Biochemist: The target is a DJ-1/PfpI family protein from Erysipelotrichaceae.

Target sequence: MKAAVLLANGVEEAESVTIVDFLRRAAILCTTFSVDEREITGMQGIRFFADEKLNDSIFDYDMLVVPGGRESIVRFQTDPKVLEILQRFNEEGKWVCAMCSGTRMLEAGDVIQRGRVTGYTGYEEQLKSGVFTDRIVERDGNLITSQGPATAYPFAFALIEAFGQDTTTLKERLMYSFAKGV

Starting binder: SLKGEIRALIREAQELAKNNAAAKKTVQELKDAFEANLGDVEALESIKRDLQRLIEMLHGVNAFAAADAQ

A model of the two together, with the target as the first chain:
């Protein structure tokens, strides 16, 4: 089983890198797909490369992950291919995952269908198709959502658990429980 | 050959994954995909790329685990 992460210029770097880093630590194949060029400049000006330019091989993946951002979300919302990908993943019962402002893509793709979702602070009105919750990570059917950059860790653990893996050892190796005590 | 390269990558990935249940599952899925797509060059190139990425990733995972054991 393998995960696809959507990227574009203006993506939230901390969310994006955390998701990819943690999935790969769990030995889950994780490919980053840029909707434009492979070279990405994130919201905070960090430059890095996606693994691939977006192409139809994405439909062979089992999980779609949409990180947050600013310009990246605008770019995704205006791309019929991105909306098609969201819809097909959902229709096929595959994992559709988003966090922070990336959760707006679930509304744009019309994939919530009265499901429970969370998102960035104040997103109750942005995610009208669903039941908005204040959980750090929300899972309802094939939807996994989370709130903001600081919740990227628990979000990534939920993605790994969706593939049927226990995260106890990974949390220990990351010193997650110690860091939460701060 | 492409198939021969893929078989060699599978053997390498199996060795790297031998003590990692999640990695073993990922390797088996790639092996099954290879065996199901022997006549499809584009599928084989994709499988080869996935195996190369997995091997690179497992070297990192294994190095981190070894450092913890010291």

Structural biologist: All structures and binding effects here come from computation, not experiment.

Biochemist: What do the binder mutations A22->H and K25->Q do?

Structural biologist: They are predicted to be harmless but no help, so the starting design remains our baseline, the best so far. Histidine rests against target Q165, which alanine only grazes, while glutamine gives up a faint contact with target F163.

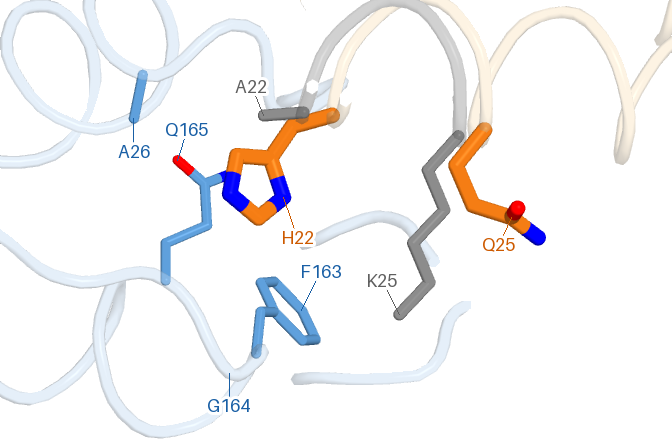
A22->H and K25->Q near target F163 and Q165, with old side chains gray, new ones orange and target residues blue. In every panel, a dashed line is a polar contact in that particular model; some don't hold up in repeat predictions, and the text doesn't count them.

Biochemist: What about N20->E, A22->T and R53->V?

Structural biologist: That candidate ranks far lower. It has no reliable placement on the target. Losing the salt bridge from binder R53 to target E52 may contribute, but the three mutations cannot be separated.

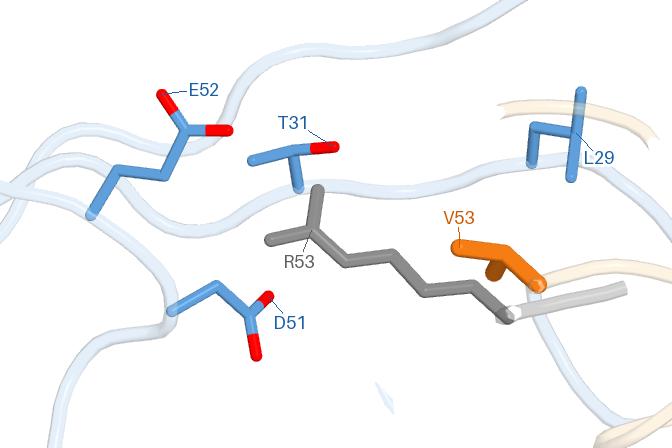
R53->V near target D51 and E52.

Biochemist: And D68->A?

Structural biologist: Predicted affinity is about unchanged, and the baseline stays. Alanine cannot keep aspartate's salt bridge to target R173, suggesting that this pairing adds little.

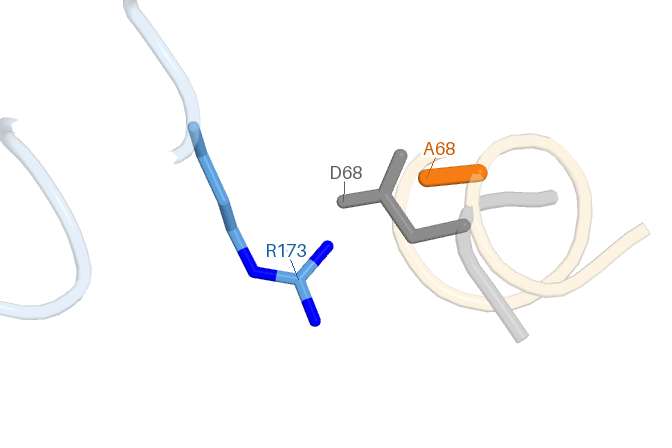
D68->A beside target R173.

Biochemist: How do L54->Y and F64->E fare?

Structural biologist: Predicted affinity increases greatly, making this the baseline. Both sit on the binder's third helix. Leucine only brushes target L29, whereas tyrosine lies against target A27 and L29 and hydrogen-bonds to the A27 backbone. Glutamate keeps phenylalanine's contact with target R173 and adds salt bridges to it and target R25. Either mutation, or both, could account for the gain.

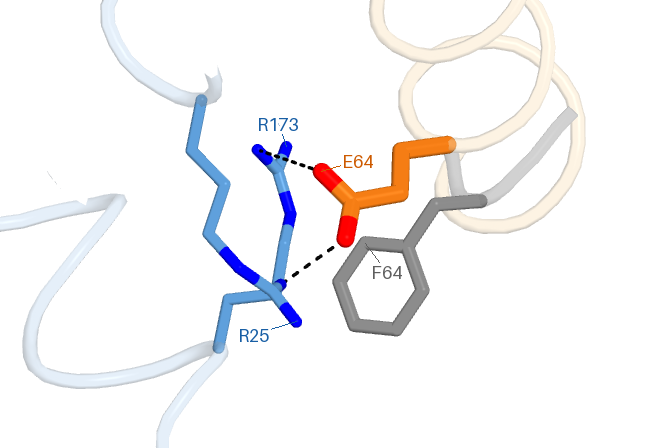
F64->E beside target R25 and R173.

Biochemist: What happens with E29->F?

Structural biologist: It comes out behind in the prediction. On the binder's second helix, glutamate hydrogen-bonds to the backbone of target M1. Phenylalanine leans on target K2 and removes a negative charge near target D62, but that apparently does not repay the lost bond.

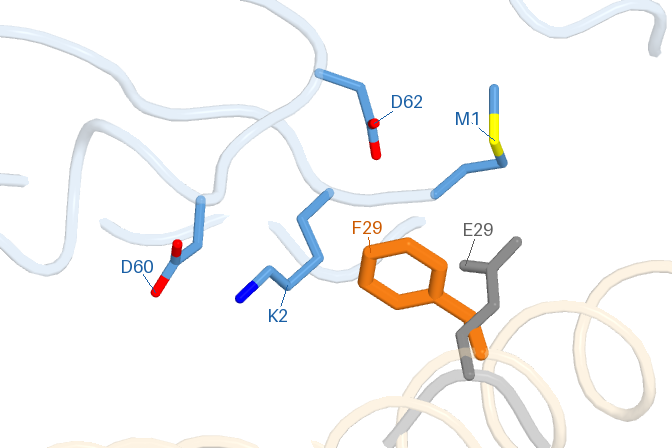
E29->F near target M1, K2 and D62.

Biochemist: And D68->Y?

Structural biologist: It ranks about level and is not kept. Tyrosine lies against target R173, which loses its salt bridges to both binder positions 68 and 64. Neither bridge seems essential.

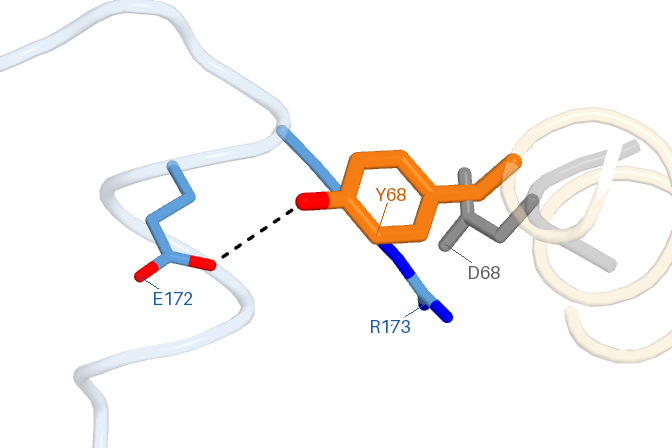
D68->Y near target E172 and R173.

Biochemist: What about D50->K, E64->V and D68->H together?

Structural biologist: Predicted affinity decreases sharply. Lysine trades aspartate's salt bridge to target K2 and hydrogen bond to target Y61 for a bridge to target D60. Valine and histidine still touch target R173, but the bridges to it and target R25 disappear. Removing three acids that face basic residues is probably costly, though each one's share is unclear.

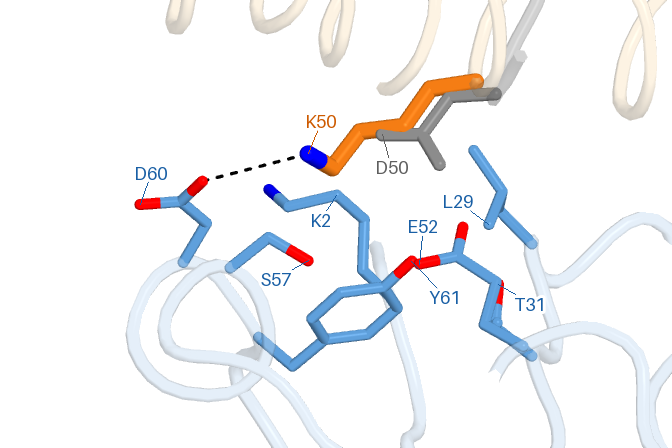
D50->K among target K2, D60 and Y61.

Biochemist: How about D50->Y with V61->E?

Structural biologist: The pair is predicted to be very harmful. Tyrosine cannot replace aspartate's charge pairing with target K2, and glutamate introduces a charge where valine skims target R24, R25 and A27. The modelled complex is too uncertain to show which matters.

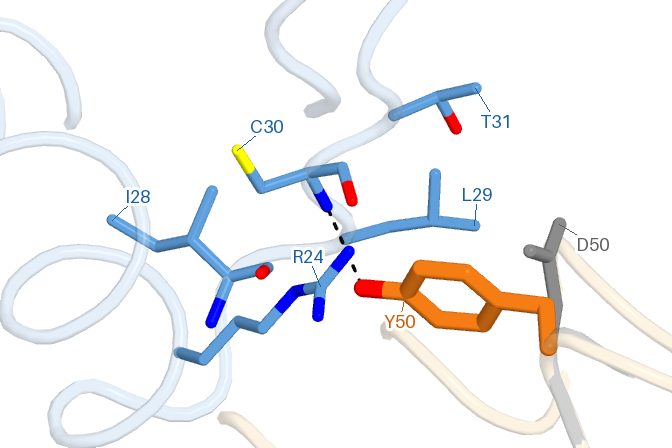
D50->Y near target I28, L29 and C30, with the old binder laid onto the new pose.

Biochemist: And V61->W with E64->R?

Structural biologist: This candidate falls far behind in the prediction. Tryptophan makes fuller contact than valine with target R25 and A27, including a backbone hydrogen bond, but binder M57 loses its packing against target A27 and I28. Arginine replaces glutamate's salt bridges with a positive charge near target R25, where repulsion is likely.

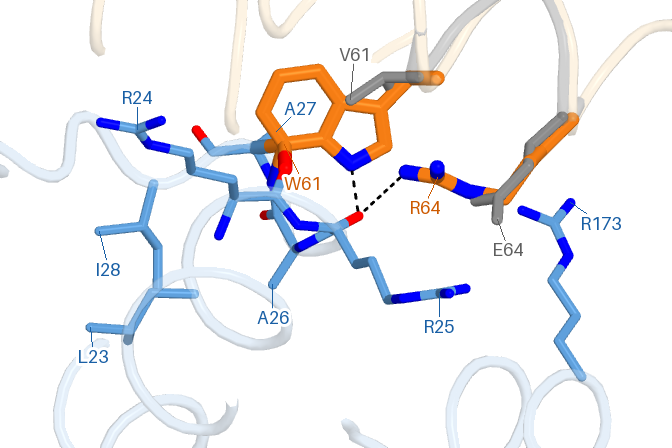
V61->W and E64->R near target R25, A27 and R173.

Biochemist: What do Y54->L, V61->Q and E64->Y do?

Structural biologist: Together they rank much lower. Glutamine gains a hydrogen bond to the backbone of target R24, but leucine loses the one to target A27, and the new tyrosine finds no lasting partner in place of the target arginines. Undoing the earlier gains at binder positions 54 and 64 plausibly explains the drop.

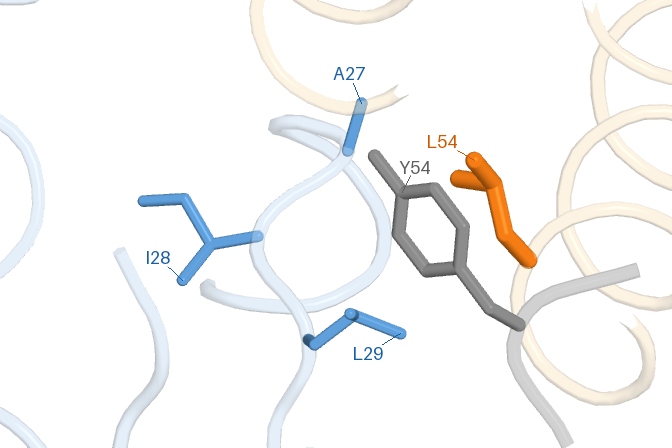
Y54->L beside target A27, I28 and L29.

Biochemist: What about T26->W and R53->T?

Structural biologist: Predicted affinity decreases steeply, and no dependable binding arrangement emerges. Tryptophan adds bulk where threonine lightly touches target M1, A27 and L29, while binder position 53 loses the charge that pairs with target E52. Either could be responsible.

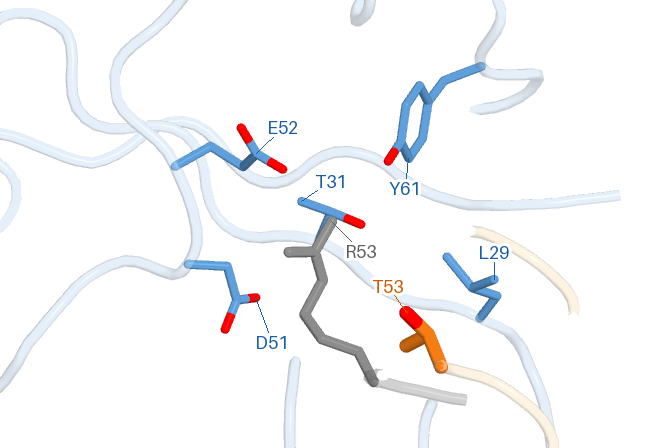
R53->T near target D51 and E52.

Biochemist: And R53->K with E64->R?

Structural biologist: They are predicted to be harmful. Lysine preserves the contact with target D51 and the salt bridge to target E52, and hydrogen-bonds to target T31. Suspicion therefore falls on binder R64, which again swaps attraction for a like charge near target R25, although it is not tested alone.

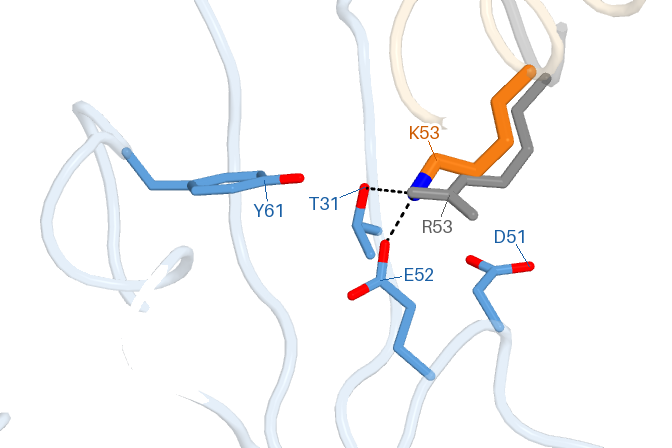
R53->K near target T31, D51 and E52.

Biochemist: How does A22->F fare?

Structural biologist: It is predicted to be helpful and joins the baseline. Alanine, on the binder's second helix, scarcely reaches the target. Phenylalanine nestles among target M1, A27, I28, F163 and Q165, apparently filling a largely hydrophobic patch. The more polar histidine, tried earlier, packs only against target Q165.

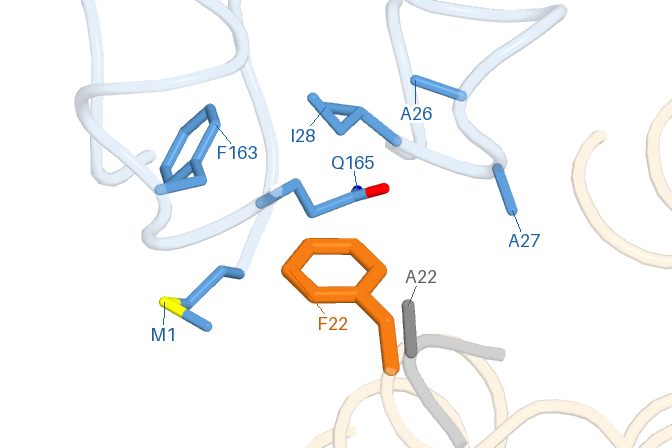
A22->F among target M1, A27, I28, F163 and Q165.

Biochemist: What about A43->K, S46->W and M57->V?

Structural biologist: This candidate comes out ahead in the prediction, and all three are carried forward. Tryptophan covers target D56 and S57, where serine only grazes the latter. Valine keeps methionine's contacts with target R24 and A27 but not L29. Lysine, like the alanine it replaces, has no stable target partner. Tryptophan's broader surface is a plausible cause, but no candidate isolates it.

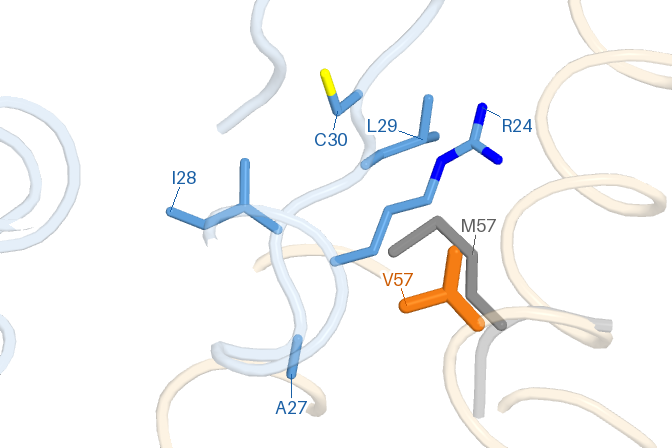
M57->V near target R24, A27 and L29.

Biochemist: And L58->Q?

Structural biologist: It ranks lower. Leucine makes only a glancing contact with target A27, and glutamine holds none. Binder R53 also lets go of target T31, while binder R49 gains a hydrogen bond to target S57. These contacts do not clearly explain the decline.

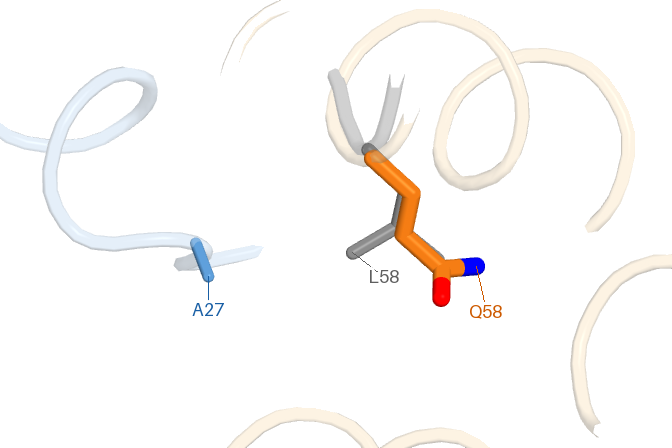
L58->Q near target A27.

Biochemist: What does Y54->V do?

Structural biologist: Predicted affinity decreases. Valine loses tyrosine's packing and backbone hydrogen bond at target A27 and hardly reaches target L29, which binder L30 also releases. This single mutation suggests that tyrosine's long ring and hydroxyl suit this target loop.

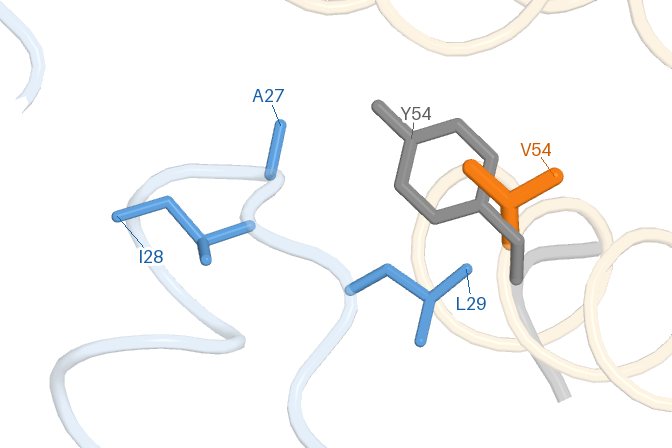
Y54->V beside target A27, I28 and L29.

Biochemist: And R53->W?

Structural biologist: It lands far behind in the prediction. Tryptophan still touches target D51 but loses arginine's hydrogen bond to target T31 and salt bridge to target E52. Bulk seems a poor substitute for a flexible, positively charged side chain here.

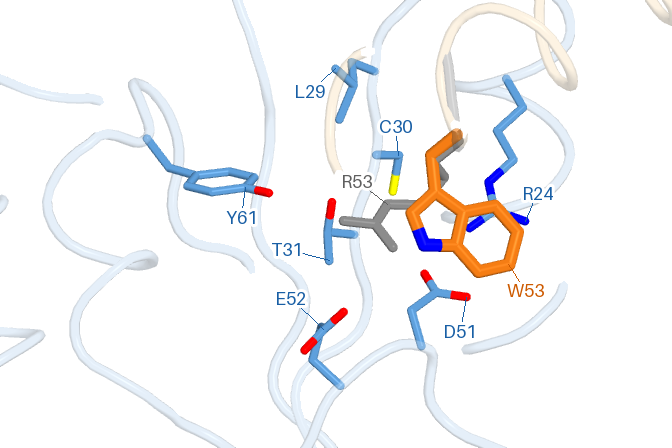
R53->W near target T31, D51 and E52.

Biochemist: Which design ranks highest overall?

Structural biologist: The one carrying A22->F, A43->K, S46->W, L54->Y, M57->V and F64->E. It ranks far above the start, with a confidently predicted interface.

Its sequence: SLKGEIRALIREAQELAKNNAFAKKTVQELKDAFEANLGDVEKLEWIKRDLQRYIEVLHGVNAEAAADAQ

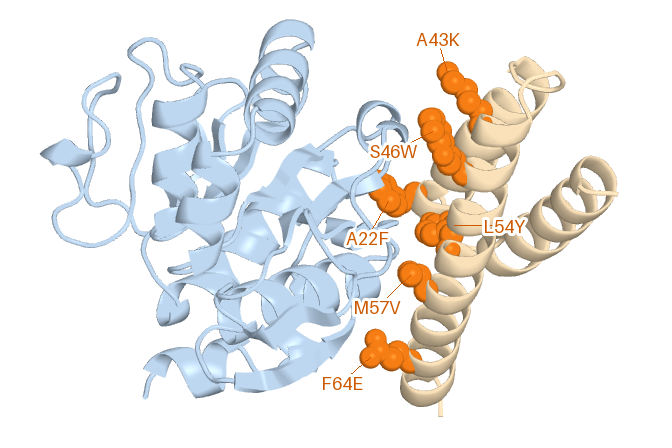
The final complex, with the target pale blue, the binder pale orange and side chains that differ from the start as orange spheres.

Biochemist: So what does this target want from a binder?

Structural biologist: The predictions favor aromatic packing around the target's A27 to L29 loop, flanked by complementary charges. On the binder, that means phenylalanine at 22 for the hydrophobic patch and tyrosine at 54 to reach the loop's backbone. They also favor a long positive side chain at 53 facing target E52, and glutamate at 29 for the backbone of target M1. Glutamate at 64 near target R25, aspartate at 50 near target K2 and tryptophan at 46 look useful too, though that evidence comes from combined mutations.

Binder position 68 tolerates both alanine and tyrosine, while leucine is preferred to glutamine at 58. The predictions argue against removing the positive charge at 53, placing one at 64, or shrinking 54 to an aliphatic side chain.